# Mutating a minibinder against a bacterial sulfatase-modifying factor enzyme-like domain-containing protein

Target sequence, possibly a single domain of the protein: MKMWSLLIIALMLSGAPRASTAAEEALIEKDPVEMVIIPAGPFIRGSAPGEGRLDEQPRRKIYLNAFAIDKYEVSNAHYMKFLDETLHKPPLNVFAERPFNKEEGIADLPVVQVTWHDAVDYCFWAGKRLPTEAEWEKAARGTDGRLYPWGEGSPTAQRANFEKDWDGKKTFVEVTALPEGQSSFGIFNLAGNVREWVQDWYDTEYYSNSPDKNPKGPDNGILKVLRGGSWRSFDTDLRANSRGKGGFALKTHGIGFRCARDIVPGHTAPPSSAP

Starting binder, 94 residues: MDEDLRRVLEYLASEAKEEEHRERLRAIGEAKIKNADEYSEEEVYDFLDDVLNMIPRAADMYAATKDEEGLRKLLRRRYPDEPELVELIMEIVR

Co-folded model of the target and the binder:
Amino acid sequence: MKMWSLLIIALMLSGAPRASTAAEEALIEKDPVEMVIIPAGPFIRGSAPGEGRLDEQPRRKIYLNAFAIDKYEVSNAHYMKFLDETLHKPPLNVFAERPFNKEEGIADLPVVQVTWHDAVDYCFWAGKRLPTEAEWEKAARGTDGRLYPWGEGSPTAQRANFEKDWDGKKTFVEVTALPEGQSSFGIFNLAGNVREWVQDWYDTEYYSNSPDKNPKGPDNGILKVLRGGSWRSFDTDLRANSRGKGGFALKTHGIGFRCARDIVPGHTAPPSSAP
Amino acid sequence: MDEDLRRVLEYLASEAKEEEHRERLRAIGEAKIKNADEYSEEEVYDFLDDVLNMIPRAADMYAATKDEEGLRKLLRRRYPDEPELVELIMEIVR
Repeated sequence: MKMWSLLIIALMLSGAPRASTAAEEALIEKDPVEMVIIPAGPFIRGSAPGEGRLDEQPRRKIYLNAFAIDKYEVSNAHYMKFLDETLHKPPLNVFAERPFNKEEGIADLPVVQVTWHDAVDYCFWAGKRLPTEAEWEKAARGTDGRLYPWGEGSPTAQRANFEKDWDGKKTFVEVTALPEGQSSFGIFNLAGNVREWVQDWYDTEYYSNSPDKNPKGPDNGILKVLRGGSWRSFDTDLRANSRGKGGFALKTHGIGFRCARDIVPGHTAPPSSAP
Repeated sequence: MDEDLRRVLEYLASEAKEEEHRERLRAIGEAKIKNADEYSEEEVYDFLDDVLNMIPRAADMYAATKDEEGLRKLLRRRYPDEPELVELIMEIVR
């Protein structure tokens, strides 16, 4: 009995495949946000002369490895689980006098008032990372060089949350809202709702100077890239190739994020059950 | 003053091509930072970030419409307590 029990315990402790499976299940339970796999391949990055601002030029073909990206912006409910498990400092609660994680009616709204470092820490806790600027743009633009995530049609309230004044929690849409605004890969709210942190430093000239394969931004900088526009943005900021920026310690009620993950050869991401 | 706030302020100033406009942007931003006892750090960050990103948007809107009064009205709504900033953005984008 005792020798048998020790053998079973030793096998369990040394079982890499079982530990790997348990780690995968734990990551799903921590952050159940469904991820979309974007296949390896080229996409059209940036704008031709006359189509957009100088920082979006030139138009180039950029190759990316396959990656996974969150279908939705990180919600307050998911961010609250991170806070509870890590004792990370909560964001400022701009909706009411109550503590952030106890405000009724915000669970499915995007988390805001998060710095770039807060977003990095959340994604790391979730077994993920921030997307690169190029990954974010491919997720929004698809491979056909479309103007907005949904295509060429002008923005509407059914496609994006934009051009609003602050009105507390009514300012936001739920992270799963606006299916008519999803990208060609089926990703929601890449235009509007909240601006989204990405990994890269911002550089006005980076699109001219970047490599053609898996660009990751400059090695250093002053500001971090923000993408997609927010509830406060105008239609020109909702274009898939529009670039924004902010200081890495910046936290506002117009900035949130979503995560990405590398695709490991021979592994498939477990399917996420959306509530 | 937070060093990150100073970096954002210097980048904000660089959005203007004219040195006189850069100096006025610096002055507006510095005034907001100096009043940090009356504003939270988050409110100062939100203000500087919003202006930094609003200038190129305002330029796009003006280029597309040439509607100076419409743009000014929109800017006044966005910055109700900053009439000098509204006029400075109008000067920068014209």

All structures and outcomes described here came from model predictions, and none from experiment.

The site consisted mostly of target loops, with a stretch of strand at K245. It combined basic residues (R53, R195, R232, K245, K251) with nonpolar ones (I222, L223, F234, A249, L250). The starting binder met it mainly through helices 1 and 3, with some help from helix 4. Helix 1 lay against target I222, L223 and A249, while helix 3 offered a series of acidic side chains to the basic residues.

## 1. V8Q, E15M, N53D

The mutant V8Q, E15M, N53D was predicted to bind worse than the starting design, which was kept. In binder helix 1, V8 had grazed target L223 and G247, and E15 had formed a salt bridge with target K245. From helix 3, N53 had hydrogen-bonded to the backbone of that same lysine. The mutant could not be placed reliably on the target. Weaker attachment around K245 was a plausible cause, since methionine has no charge and aspartate lacks the hydrogen-bond donor of asparagine.

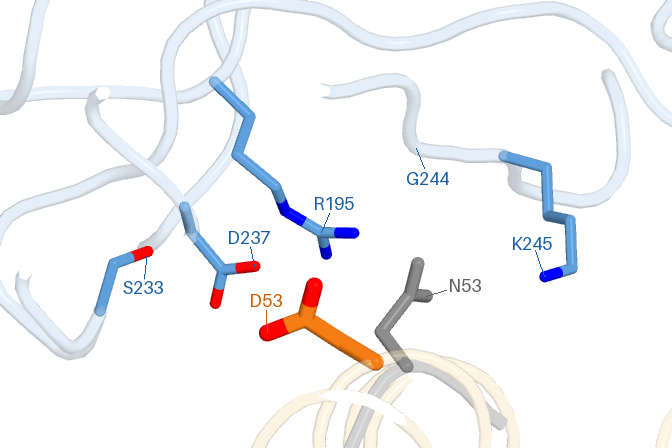
N53D overlaid on the earlier pose, with the old side chain gray, the new one orange, and target residues including R195, G244 and K245 blue. In every panel, a dashed line is a polar contact in that particular model; the text goes by what most predictions agree on, which may be fewer bonds.

## 2. Y11G, A31E

With Y11G and A31E, predicted affinity was higher, and both mutations were carried forward. Y11 in binder helix 1 had rested against target Y202, I222, L223 and K245, whereas glycine only brushed L223. Binder position 31, in helix 2, had no lasting target contact before or after. The contacts did not explain the gain. The bulky ring may have hindered the seating of the helix, but neither mutation was tested alone.

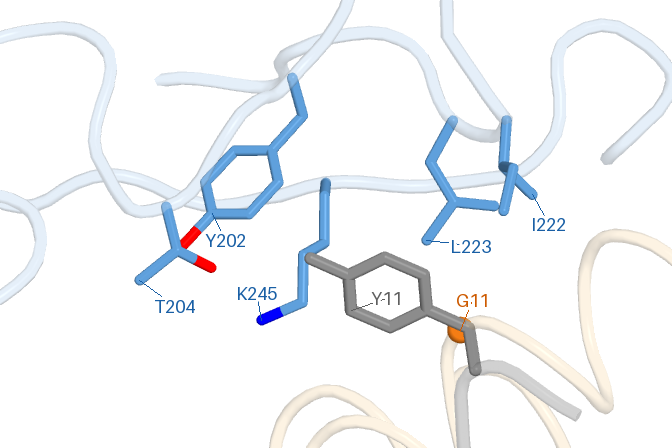
Y11G beside target Y202, I222, L223 and K245.

## 3. A13L, L52E, P56F

The calculation disfavored A13L, L52E and P56F relative to the best design so far. In binder helix 3, L52 had lain against target K245, which glutamate hardly reached despite its opposite charge. Phenylalanine at 56 contacted target R53, as proline had, and position 13 in helix 1 stayed out of the interface. The binder shifted, and its L74 lost contact with target F234. Leucine may have suited position 52 because much of a lysine side chain is hydrocarbon.

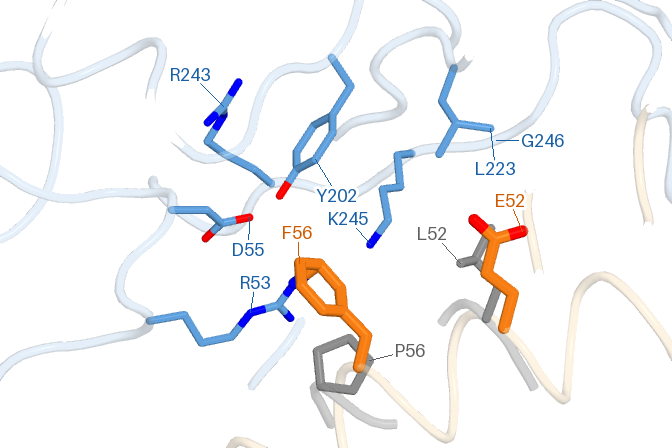
P56F and L52E with target residues including R53, L223 and K245.

## 4. E42D, D49Q, R57I

E42D, D49Q and R57I, all in binder helix 3, had a strongly negative predicted effect. E42 had touched target L92, and R57 had lain along target F234 and D237. D49 had made a salt bridge with target R195 while nestling against L250 and T252. No dependable binding geometry emerged for the mutant. Neutral glutamine could not have kept the salt bridge, although the shorter side chains at 42 and 57 may also have cost contact.

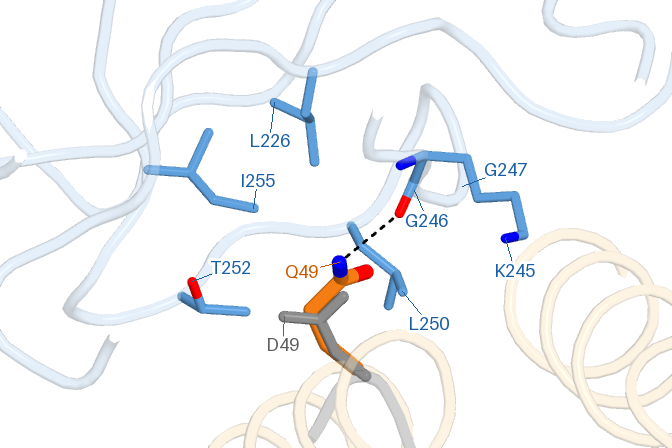
D49Q among target K245, G246, L250 and T252.

## 5. G11W, R57L

Predicted affinity was much lower with G11W and R57L. Binder G11 had only skimmed target L223, while R57 had leaned on target F234 and D237. The mutant's placement was too uncertain to assign new contacts. Tryptophan may have crowded helix 1, and leucine offered neither the reach of arginine nor its flat, charged tip, which suits a neighborhood of aromatic and acidic groups.

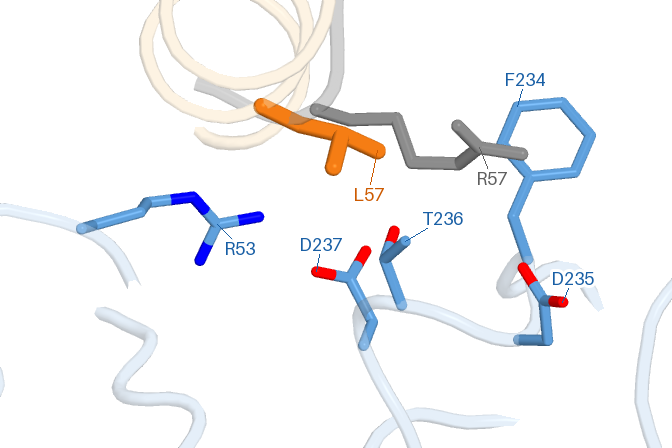
R57L near target R53, F234 and D237.

## 6. D49E, R78Q

The pair D49E and R78Q was predicted to bind far worse. R78 in binder helix 4 had sat close to target R232, so glutamine removed a potential repulsion. Glutamate at binder position 49 preserved the charge that had paired with target R195. Even so, no reliable complex was predicted. One reading was that the space beside target L250 and T252 could not accommodate an extra methylene group, making length as important as charge.

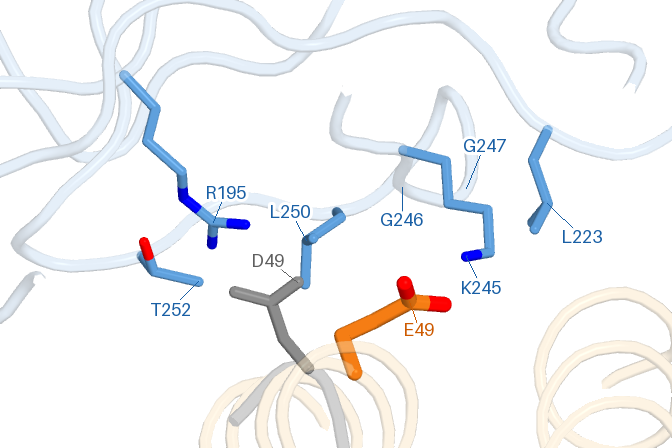
D49E with target R195, K245, L250 and T252.

## 7. D46N, L52F

D46N with L52F was strongly disfavored by the calculation. In binder helix 3, D46 had formed a salt bridge with target R232, and L52 had rested on target K245. The mutant had no well-defined position on the target. Asparagine kept roughly the shape of aspartate without its charge, and phenylalanine added rigid bulk, so either could have unsettled the helix.

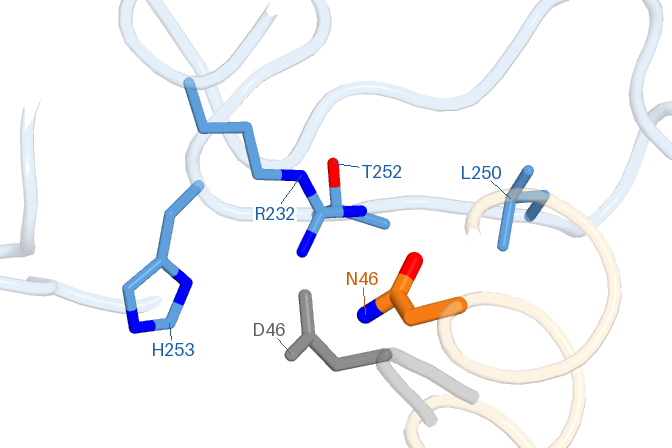
D46N beside target R232, L250, T252 and H253.

## 8. G11E, D46L, R57K

Combining G11E, D46L and R57K gave a far lower predicted affinity, and the new contacts could not be established. Leucine at binder position 46 could not replace the salt bridge to target R232. Glutamate at 11 put a charge where glycine had lightly touched the target's nonpolar L223. Lysine at 57 stayed positive but lacked the planar group that may have helped arginine lie against target F234 and D237.

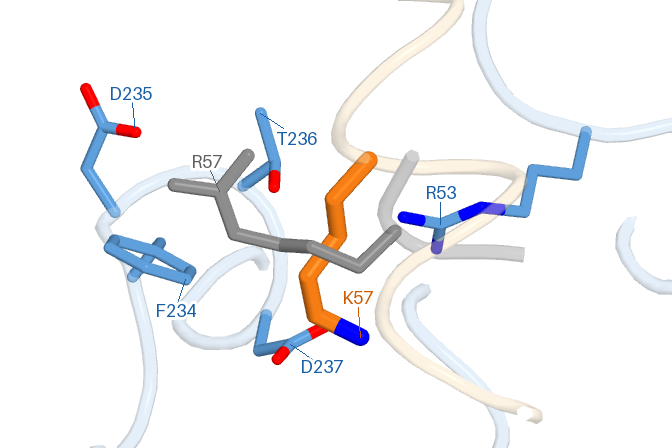
R57K near target R53, F234 and D237.

## 9. D49E, N53R

For D49E and N53R, the predicted effect was large and negative. Binder D49 had been paired with target R195, and N53, one helical turn away, had made only glancing contact with target R195, G244 and K245. No trustworthy arrangement was found for the mutant. Lengthening the acid may again have spoiled its fit, while the new arginine may have been repelled by target R195 and K245.

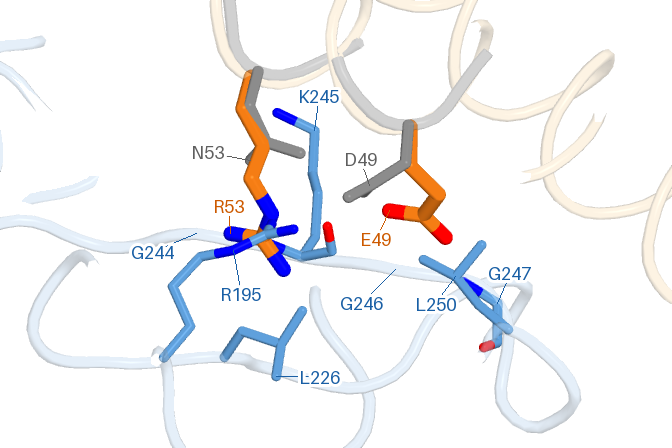
D49E and N53R overlaid on the earlier pose, with target R195, G244, K245 and L250.

## 10. R7K, K34E, L74F

The mutant R7K, K34E, L74F was predicted to bind far better and became the best design so far, with all three mutations carried forward. R7 in binder helix 1 had hydrogen-bonded to the backbone of target G221 and contacted I222 and F248, whereas lysine kept only F248. In helix 4, L74 had touched target F234, but phenylalanine made no persistent target contact. Position 34 in helix 2 remained outside the interface.

The binder also shifted. Its V8 now settled against target A249 and L250, and its Y45 against target K251. Binder D50 lost a salt bridge to target R232, and binder M54 left target F234, but binder R78 also moved clear of the like-charged R232. The gain may therefore have come from reseating the binder, with closer nonpolar packing and less repulsion. No single mutation could be credited.

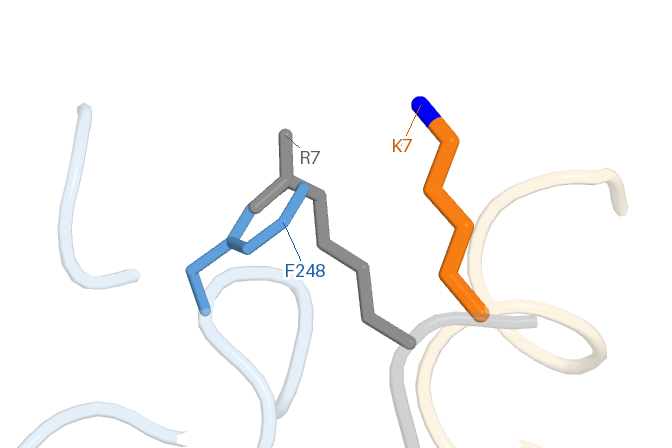
R7K beside target F248, with the old binder overlaid on the new pose.

## 11. E3K, G11E, P56F

Adding E3K, G11E and P56F to the best design so far lowered predicted affinity sharply. Binder E3, in helix 1, had made no consistent contact, G11 had grazed target I222 and L223, and P56 had just reached target R53. The mutant could not be positioned with confidence. Such light contacts explained little, although larger side chains at 11 and 56 may have lacked room.

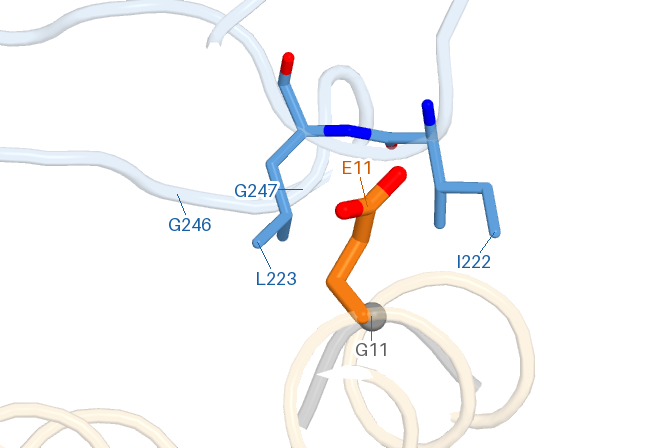
G11E overlaid on the earlier pose, near target I222, L223, G246 and G247.

## 12. E15K, E42R, D49Q

The calculation heavily disfavored E15K, E42R and D49Q. Binder E15 and D49 had formed salt bridges with target K245 and R195, respectively, and E42 had contacted target L92. The mutations reversed two negative charges and neutralized another, leaving no credible bound arrangement. Lost attraction and new repulsion at this basic site offered a likely explanation.

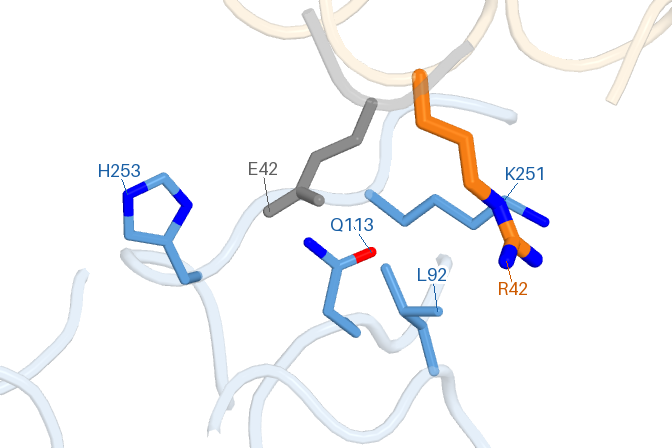
E42R overlaid on the earlier pose, with target L92, Q113, K251 and H253.

## 13. D4Q, E42N, D46K

With D4Q, E42N and D46K, the design was predicted to bind much worse. D4 in binder helix 1 had rested against target A249, E42 had met target L92, and D46 had paired with target R232. The binder adopted a different pose, in which none of the replacements held a steady contact. A lysine facing R232 may have helped make the earlier pose unfavorable.

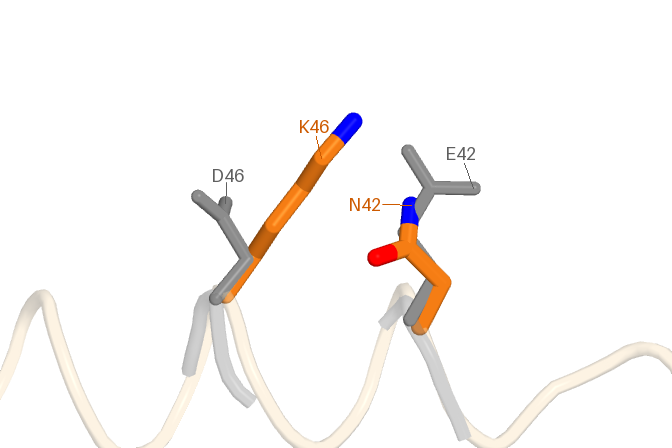
E42N and D46K, with the old binder overlaid on the new pose and no target residue near enough to be drawn.

## 14. D46L, R57K

The predicted effect of D46L and R57K was strongly negative. Binder D46 had supplied the salt bridge to target R232, and R57 had lain against target F234. The mutant's binding geometry was unresolved. Both mutations had appeared in mutant 8, and here they were damaging without G11E. The missing acid and the missing planar group of arginine remained possible causes that could not be separated.

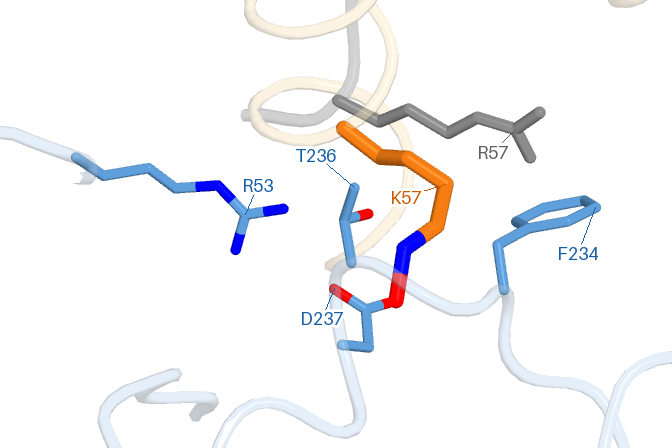
R57K with target R53, F234, T236 and D237.

## The final design

The best design overall was mutant 10, which carried R7K, Y11G, A31E, K34E and L74F. Its predicted affinity was far higher than that of the starting design, and its interface was modelled with confidence.

Final sequence: MDEDLRKVLEGLASEAKEEEHRERLRAIGEEKIENADEYSEEEVYDFLDDVLNMIPRAADMYAATKDEEGLRKFLRRRYPDEPELVELIMEIVR

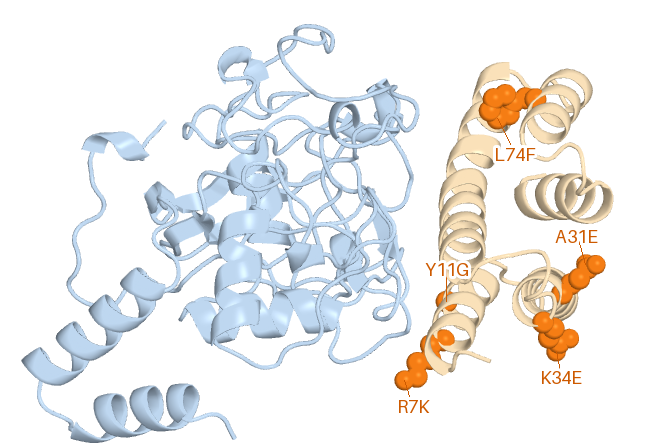
The whole final complex, with the target pale blue, the binder pale orange, and side chains that differ from the start as orange spheres.

## What the target wants from a binder

The predictions favored binder acids facing the target's basic residues: E15 with K245, D46 with R232, D49 with R195 and D60 with R53. Packing accompanied these salt bridges. On binder helix 3, aromatic Y45 met target L250 and K251, aliphatic L52 met L223 and K245, the long R57 met F234, and E42 met L92. On helix 1, nonpolar V8 met target A249 and L250, while D4, K7 and S14 met A249, F248 and I222, respectively. The favored designs had glycine at position 11.

The predictions disfavored mutants that removed the binder's acid at 15, 46 or 49, lengthened D49, replaced E42, L52 or R57, put bulk at 56, or put bulk or a negative charge at 11. Because every mutant combined several mutations, these preferences remained inferences. The most often repeated pattern supported keeping aspartate at 46 and 49 and arginine at 57.